A tyrosine, ringed by the binder's CDR3 loop, marks the largely helical site on this target, the CRISPR type III-A-associated protein Csm2 from a Candidatus Bathyarchaeota archaeon. The binder is a nanobody. Every structure and outcome here is computed, a model's presumably reasonable guess rather than a measurement.

Target sequence: MEDSRFRDLLELIVKGDLKTLEAILPRLKSEVSSDREKGYLKAIEGIILSLKKDSPNLYVKMVYTMDRASIEREIENIKRIFLERPRLLSDEFQEGFFTCIIDFMKVLSSSR

Starting nanobody: EVQLVESGGGLVQAGGSLRLSCAASGSDYRSELRRWYRQAPGKQRELVASIYGDDYADYVDSVKGRFTISRDNAENTLYLQMNSLKPEDTAVYYCWDMDFENFGNFYWGQGTQVTVSS

A model of the two together, with the target as the first chain:
Amino acid sequence: MEDSRFRDLLELIVKGDLKTLEAILPRLKSEVSSDREKGYLKAIEGIILSLKKDSPNLYVKMVYTMDRASIEREIENIKRIFLERPRLLSDEFQEGFFTCIIDFMKVLSSSR
Amino acid sequence: EVQLVESGGGLVQAGGSLRLSCAASGSDYRSELRRWYRQAPGKQRELVASIYGDDYADYVDSVKGRFTISRDNAENTLYLQMNSLKPEDTAVYYCWDMDFENFGNFYWGQGTQVTVSS
């Protein structure tokens, strides 16, 4: 299910408006019903937590330092392995999670 | 606490081979992305090879066809088979592991020295 509400969340993250994002996220969590949407929002929460931590050893922060070509290569590898390739025991929660990671990287790549 | 320990480095003549190992301990997650990096004296640390999931490998151009990344899930160990070594491959090699489920916490090993003499 494609949902423009998720697109707006990612733009808030990239702008650094985490306060607005945290204000609206609990309502969105109560409104979603599918495992795919739940996985997507779990990844959103993880990105927010990563950006708030005072640790350099977080993948989200490493992605912020990557150039556009590197980000685009990473997107294709993650997409191929985790979304396009059949996997035993994969579920919609996992698909939602990785879709969010890819969407986040697309927004970062576009802002380069 | 997650610990990554590299081994298998050493001195080798150009054209030779080495196999690096990285044993992981203390991880309670399934690793979906593991990498080898290297750092030559006076240079920044650079990516060498990645393995996504169990078996999808990707390499930087300078090592493609010479290096092979692989993993053994039963032993929780990452490998780098390095063939046709060149003096330019001289560096400290670091393994890298990440926990996607815990929002991308990642870990470095301590490094193992590889020296390729002409």
């Amino acid at each position: 299910m494609e949902d423009s509400r998720f697109r707006d969340l990612l733009e808030l993250i990239v702008k650094g408006d985490l306060k607005t994002l945290e204000a609206i996220l609990p309502r969105l969590k109560s409104e979603v019903s599918s495992d795919r949407e739940k996985g997507y929002l779990k990844a959103i929460e993880g990105i927010i937590l990563s950006l708030k931590k005072d640790s350099p050893n977080l993948y989200v922060k490493m992605v912020y330092t990557m150039d556009r070509a590197s980000i685009e290569r990473e997107i294709e590898n993650i997409k191929r392995i985790f979304l396009e390739r059949p996997r035993l025991l994969s579920d919609e929660f996992q698909e939602g999670f990785f879709t969010c990671i890819i969407d986040f990287m697309k927004v970062l790549s576009s802002s380069r | 606490e997650v610990q990554l320990v590299e081994s298998g480095g050493g001195l080798v003549q150009a054209g030779g081979s080495l196999r690096l190992s990285c044993a992981a301990s203390g991880s309670d997650y399934r690793s979906e992305l593991r990498r080898w990096y290297r750092q030559a004296p006076g240079k920044q640390r650079e990516l060498v090879a990645s393995i996504y999931g169990d078996d999808y490998a990707d390499y930087v151009d300078s090592v493609k066809g010479r290096f092979t990344i692989s993993r053994d899930n039963a032993e929780n160990t990452l490998y780098l088979q390095m063939n046709s070594l060149k003096p330019e491959d001289t560096a400290v090699y670091y393994c890298w592991d990440m926990d996607f489920e815990n929002f991308g916490n990642f870990y470095w090993g301590q490094g193992t020295q590889v020296t390729v003499s002409s």

Numbering runs sequentially along each chain, not by an antibody scheme. Changes are always in the binder, and the partners named for them belong to the target. Each design is compared with the baseline, the best so far.

Problem. In CDR2, Gly53 grazes the target's Ile81 and Phe82, while Asp58 forms a salt bridge with Arg73 and a hydrogen bond with Asn77. How would alanine in place of Gly53 and proline in place of Asp58 alter engagement?

Solution. They weaken predicted engagement, and the model cannot place the binder reliably. Proline removes a charge and alanine restricts a flexible backbone, so either could be responsible. The baseline stays.

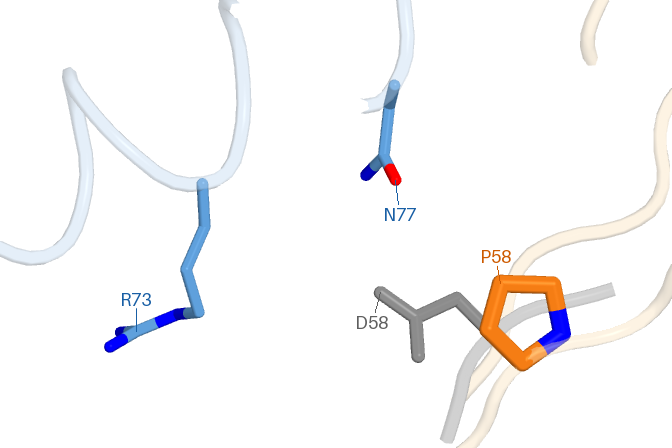
Proline in place of Asp58 near the target's Arg73 and Asn77, with the old side chain gray, the new one orange and target residues blue. These views use one predicted model apiece and draw its polar contacts as dashes; the text counts only contacts that most of the models share.

Problem. Tyr52 in CDR2 hydrogen-bonds to the target's Glu74 and Asn77 and rests against Asn77 and Ile81. What would you expect arginine in its place to do to binding?

Solution. Probably strengthen it, by prediction, and arginine joins the baseline. The binder shifts, and Arg52 hydrogen-bonds to the backbone of Ile81 while lying against Ile81 and Phe82. The binder's Leu33 reaches both too. These gains apparently outweigh the like charge of the target's nearby Arg85, which loses its salt bridge to the binder's Asp55.

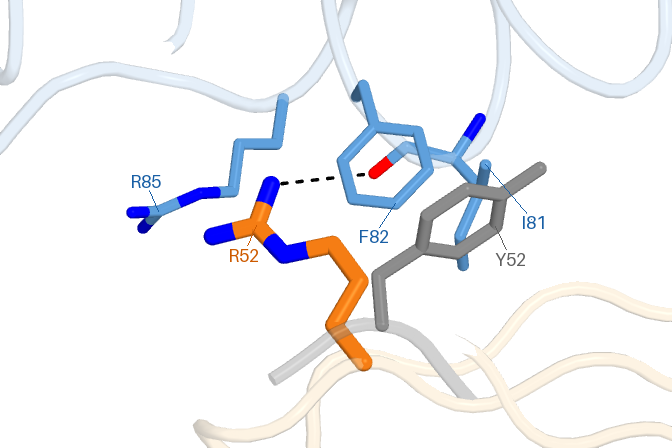
Arginine in place of Tyr52, superimposed, with the target's Ile81, Phe82 and Arg85.

Problem. Tyr56 in CDR2 now leans on the target's Ile81 and Arg85. What is isoleucine in its place likely to do?

Solution. Likely diminish binding greatly: the prediction yields no dependable pose. A short, branched side chain presumably cannot replace a flat ring against arginine. Tyrosine stays.

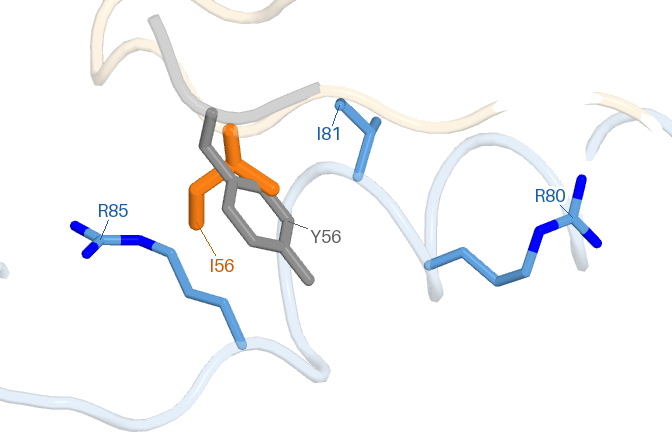
Isoleucine in place of Tyr56, superimposed, with the target's Arg80, Ile81 and Arg85.

Problem. Phe106 in CDR3 shares a backbone hydrogen bond with the target's Asn57 and contacts Asn57, Leu58, Tyr59 and Met62. Is the binder improved by threonine in its place?

Solution. It appears so in the model, and threonine is carried forward. Thr106 keeps the backbone bond but packs only against Tyr59. Reduced contact does not explain the gain, though a small side chain may let the loop settle more easily.

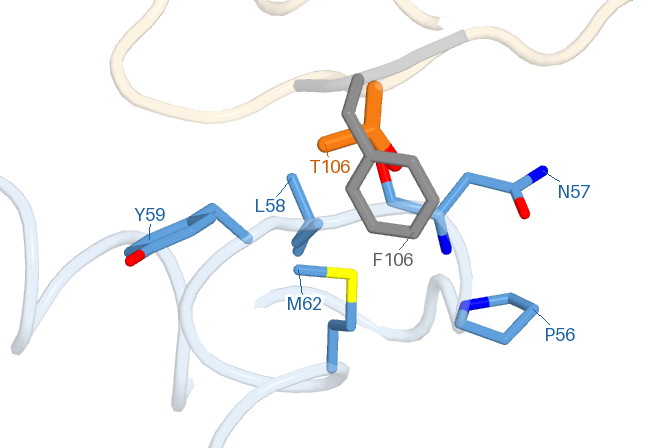
Threonine in place of Phe106, with the target's Pro56, Asn57, Leu58, Tyr59 and Met62.

Problem. Asp58 now forms a salt bridge with the target's Arg80, and Thr106 touches Asn57 and Tyr59. How would asparagine in place of Asp58 and leucine in place of Thr106 affect engagement?

Solution. They sharply weaken predicted engagement, leaving no trustworthy pose. Asparagine lacks the charge for a salt bridge and leucine adds bulk, but their effects cannot be separated. Neither is kept.

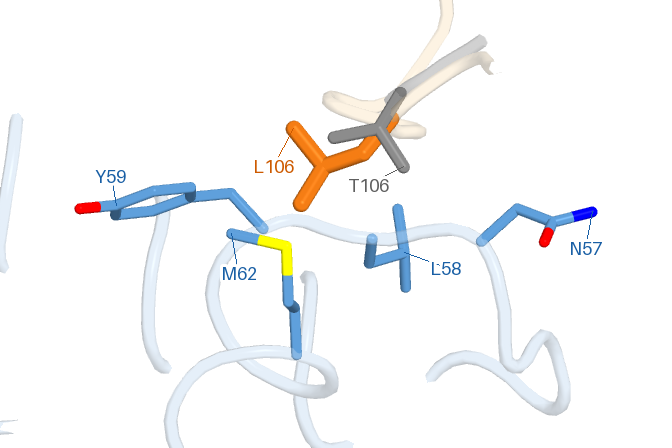
Leucine in place of Thr106, superimposed, with the target's Asn57, Leu58, Tyr59 and Met62.

Problem. Thr106 still bonds to the backbone of the target's Asn57 and lies against Tyr59. What would you expect from glutamate in its place?

Solution. Probably much weaker binding, the model suggests, so threonine stays. The binder moves, and Glu106 trades the Asn57 bond for one to the backbone of Tyr59, packing against Leu58 and Tyr59. An unpaired charge is probably costly beside these hydrophobic residues.

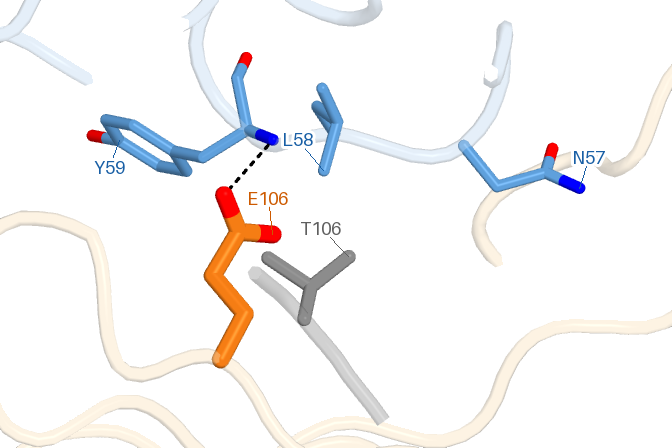
Glutamate in place of Thr106, with the target's Asn57, Leu58 and Tyr59.

Problem. Asp58 lies against the target's Arg80 and pairs with its charge. What is arginine in place of Asp58 likely to do?

Solution. Likely diminish predicted binding severely, with no credible pose. Attraction presumably turns to repulsion, and all three designs lacking this aspartate fare poorly. Asp58 stays.

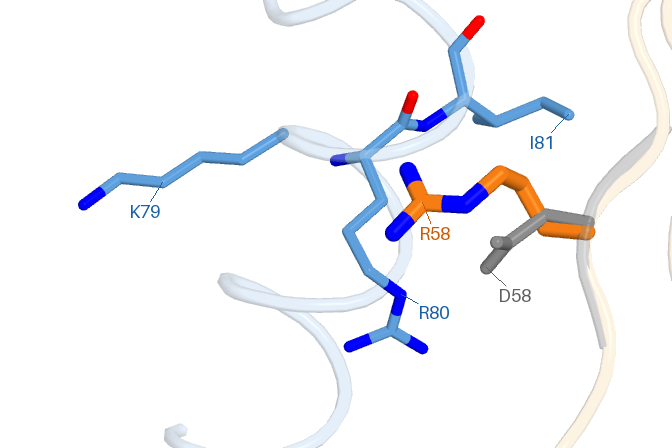
Arginine in place of Asp58, superimposed, with the target's Lys79, Arg80 and Ile81.

Problem. Phe103 in CDR3 sits among the target's Gly46, Ile47, Val60, Phe97 and Ile101, its backbone bonded to Ser50. Is the binder improved by tryptophan in its place?

Solution. By prediction it appears so, and tryptophan enters the baseline. Trp103 retains the hydrophobic partners and adds Ala43 and Tyr59, suggesting that the larger ring fills the pocket better. The pose shifts: the binder's Glu1, Leu33 and Tyr37 now meet the target's Lys53, Phe98 and Glu74, respectively, while Leu33 and Arg52 leave Phe82.

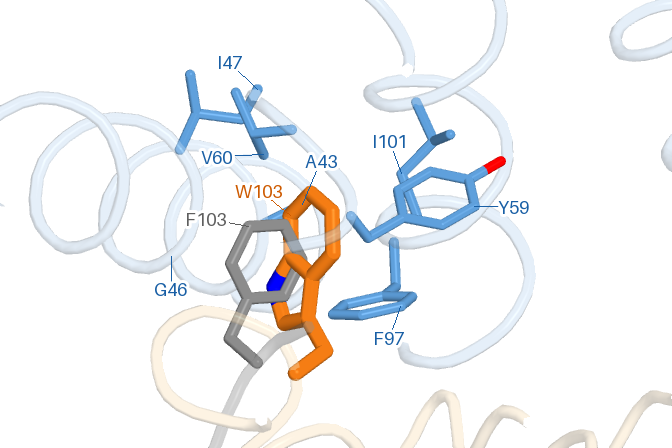
Tryptophan in place of Phe103, with the target's Ala43, Gly46, Ile47, Tyr59, Val60, Phe97 and Ile101.

Problem. Next along CDR3, Gly104 hydrogen-bonds through its backbone to the target's Ser50. How would tyrosine in its place alter engagement?

Solution. It weakens predicted engagement, so glycine stays. Tyr104 bonds to the backbone of Tyr59 and contacts Gly46, Tyr59, Phe97 and Ile101, all partners of the baseline's Trp103. The two rings may compete for one pocket. The binder moves, losing its recent Glu1, Leu33 and Tyr37 contacts.

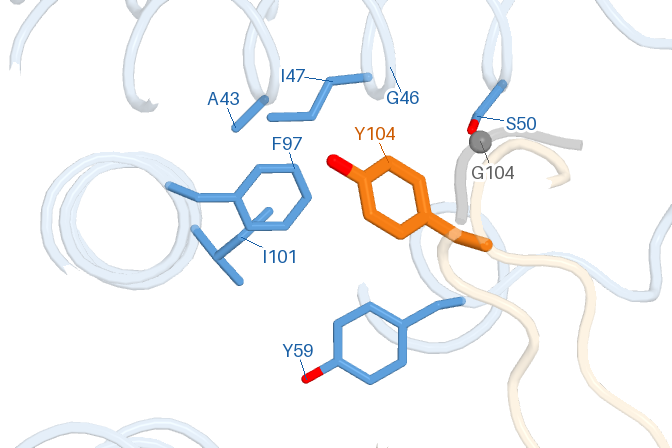
Tyrosine in place of Gly104, with the target's Ala43, Gly46, Ile47, Ser50, Tyr59, Phe97 and Ile101.

Problem. Tyr107 in CDR3 rests on the target's loop residues Ser55, Asn57 and Leu58. What would you expect from tryptophan in its place?

Solution. Probably weaker binding, as modelled, and the baseline stands. The pose shifts and Trp107 finds no lasting partner. This partly polar loop may offer no room for a larger ring.

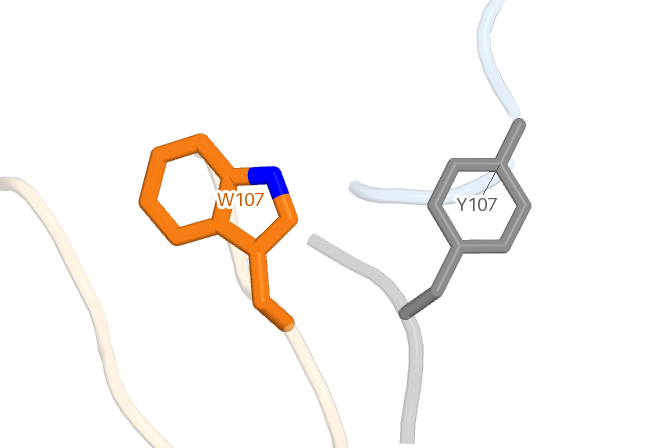
Tryptophan in place of Tyr107, superimposed, with no target residue close enough to draw.

Problem. The binder's own Tyr59, in CDR2, only brushes the target's Arg80, and Asp99 in CDR3 has no regular partner. What are glutamate in place of Tyr59 and valine in place of Asp99 likely to do?

Solution. Likely diminish predicted binding a great deal, so neither is kept. The binder shifts, yet Glu59 still only brushes Arg80 and Val99 gains no partner. Their contacts do not explain the loss; either original residue might support its loop's shape.

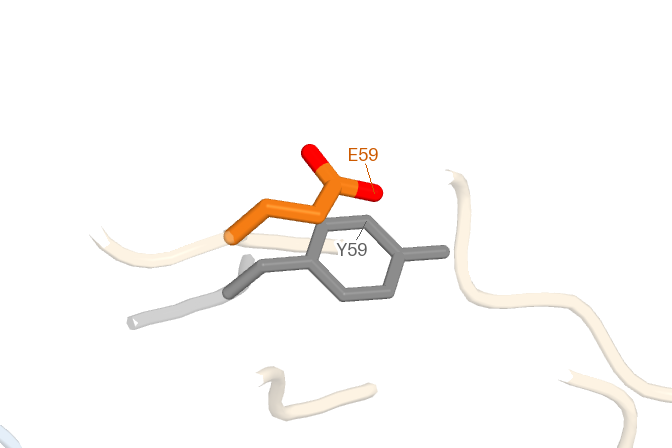
Glutamate in place of the binder's Tyr59, with no target residue close enough to draw.

Problem. Glu101 in CDR3 forms a salt bridge with the target's Lys42. Is the binder improved by valine in its place?

Solution. It appears not; predicted binding is about the same, and glutamate stays. Val101 hardly reaches Lys42, so the bridge seems to add little, perhaps because water competes for both charges.

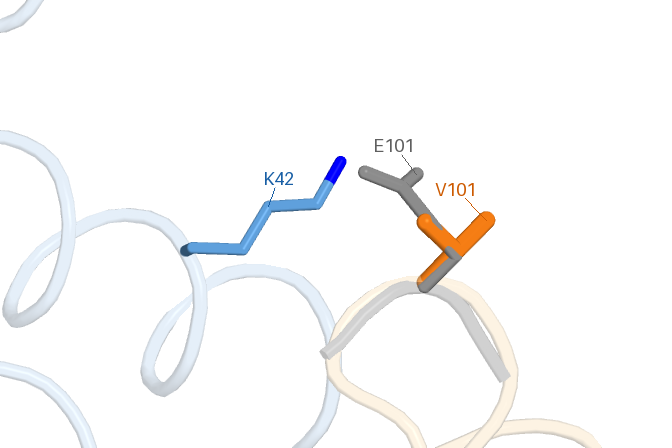
Valine in place of Glu101, with the target's Lys42.

Problem. Arg52 bonds to the backbone of the target's Ile81 and lies against Ile81 and the like-charged Arg85. How would tryptophan in its place affect engagement?

Solution. It greatly weakens predicted engagement, and arginine stays. In a shifted pose, Trp52 contacts Glu74, Asn77, Ile78 and Ile81, much as the original tyrosine did. It lacks the backbone bond, which added packing apparently cannot replace.

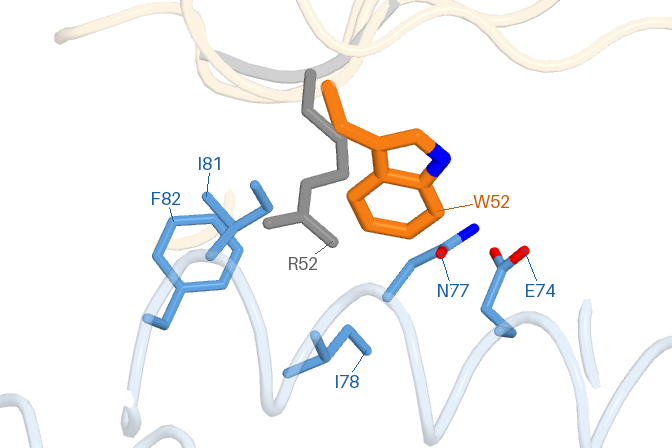
Tryptophan in place of Arg52, superimposed, with the target's Glu74, Asn77, Ile78, Ile81 and Phe82.

Problem. Arg52 still contacts the target's Ile81 and Arg85, and Glu101 pairs with Lys42. What would you expect from lysine in place of Arg52 and methionine in place of Glu101?

Solution. Probably far weaker binding, by prediction, so both are dropped. The binder moves, and Met101 has no steady partner. Lys52 lies against Ile81 and Phe82, near the positive Arg87, without the backbone bond. Since valine is tolerated at position 101, lysine is the likelier cause, though it is not tested alone.

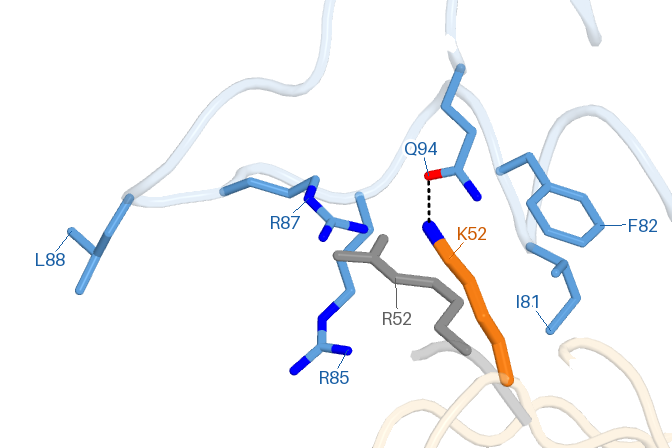
Lysine in place of Arg52, with the target's Ile81, Phe82, Arg85, Arg87, Leu88 and Gln94.

Problem. In CDR2, Ile51 makes no sustained target contact, while Asp54 forms a salt bridge with the target's Arg85. What are histidine in place of Ile51 and glutamate in place of Asp54 likely to do?

Solution. Likely diminish binding greatly, and no convincing pose is predicted. Histidine could disturb the loop's inner packing, or the longer glutamate could misplace the charge. The baseline stands.

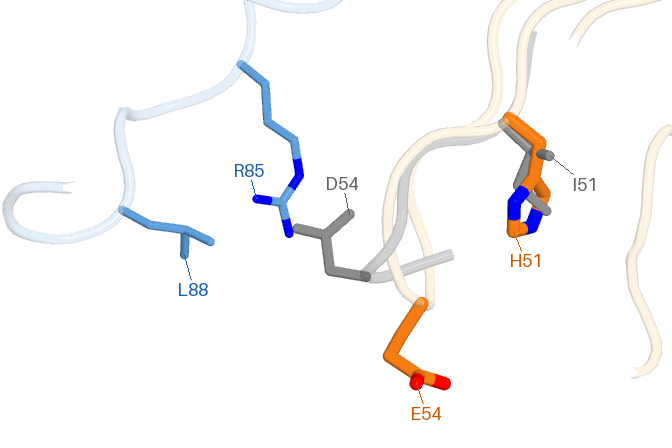
Histidine in place of Ile51 and glutamate in place of Asp54, superimposed, with the target's Arg85 and Leu88.

Problem. Arg35 in CDR1 forms a salt bridge with the target's Glu74, and Tyr107 rests on Ser55, Asn57 and Leu58. Is the binder improved by isoleucine in place of Arg35 and glutamate in place of Tyr107?

Solution. It appears so in the model, and both are kept. Ile35 has no steady partner, while Glu107 hydrogen-bonds to Ser55. The binder's Arg52 leaves the like-charged Arg85 and returns to Phe82. The new bond or the eased repulsion may help, but neither change can be credited alone.

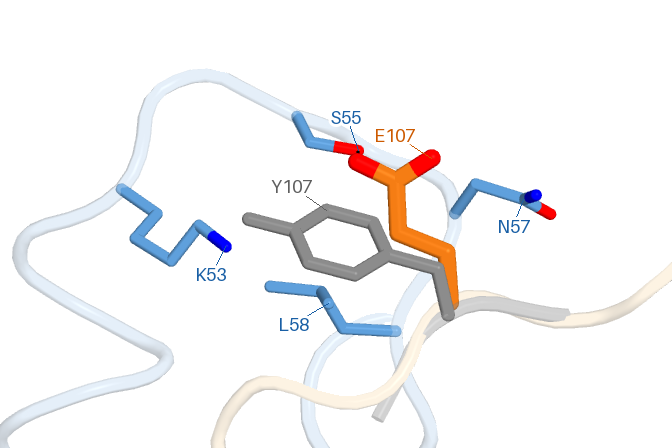
Glutamate in place of Tyr107, with the target's Lys53, Ser55, Asn57 and Leu58.

This design is the best overall, predicted to bind far better than the start and with a confidently modelled interface. It carries Ile35, Arg52, Trp103, Thr106 and Glu107.

Final nanobody: EVQLVESGGGLVQAGGSLRLSCAASGSDYRSELRIWYRQAPGKQRELVASIRGDDYADYVDSVKGRFTISRDNAENTLYLQMNSLKPEDTAVYYCWDMDFENWGNTEWGQGTQVTVSS

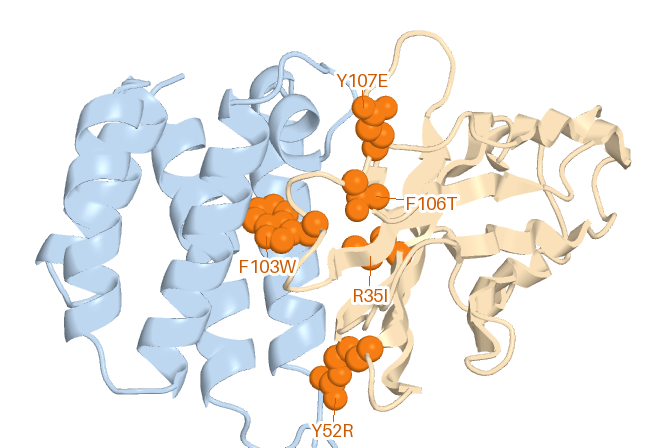
The final complex, with the target pale blue, the binder pale orange and side chains that differ from the start as orange spheres.

The predictions favor a binder that grips two patches. In CDR3, they favor tryptophan at 103 in the hydrophobic pocket beside the target's Tyr59, glycine at 104 and a small threonine at 106, with the binder's Trp96, Met98 and Trp108 also packing on that tyrosine. In CDR2, they favor arginine at 52 for the target's Ile81 backbone, tyrosine at 56 against Arg85 and aspartate at 58 facing Arg80. Isoleucine at 35 and glutamate at 107 are supported only as a pair, and the charge at 101 seems dispensable. They advise against large rings at 52 and 104, tryptophan at 107, isoleucine at 56, glutamate at 106 and a positive charge at 58.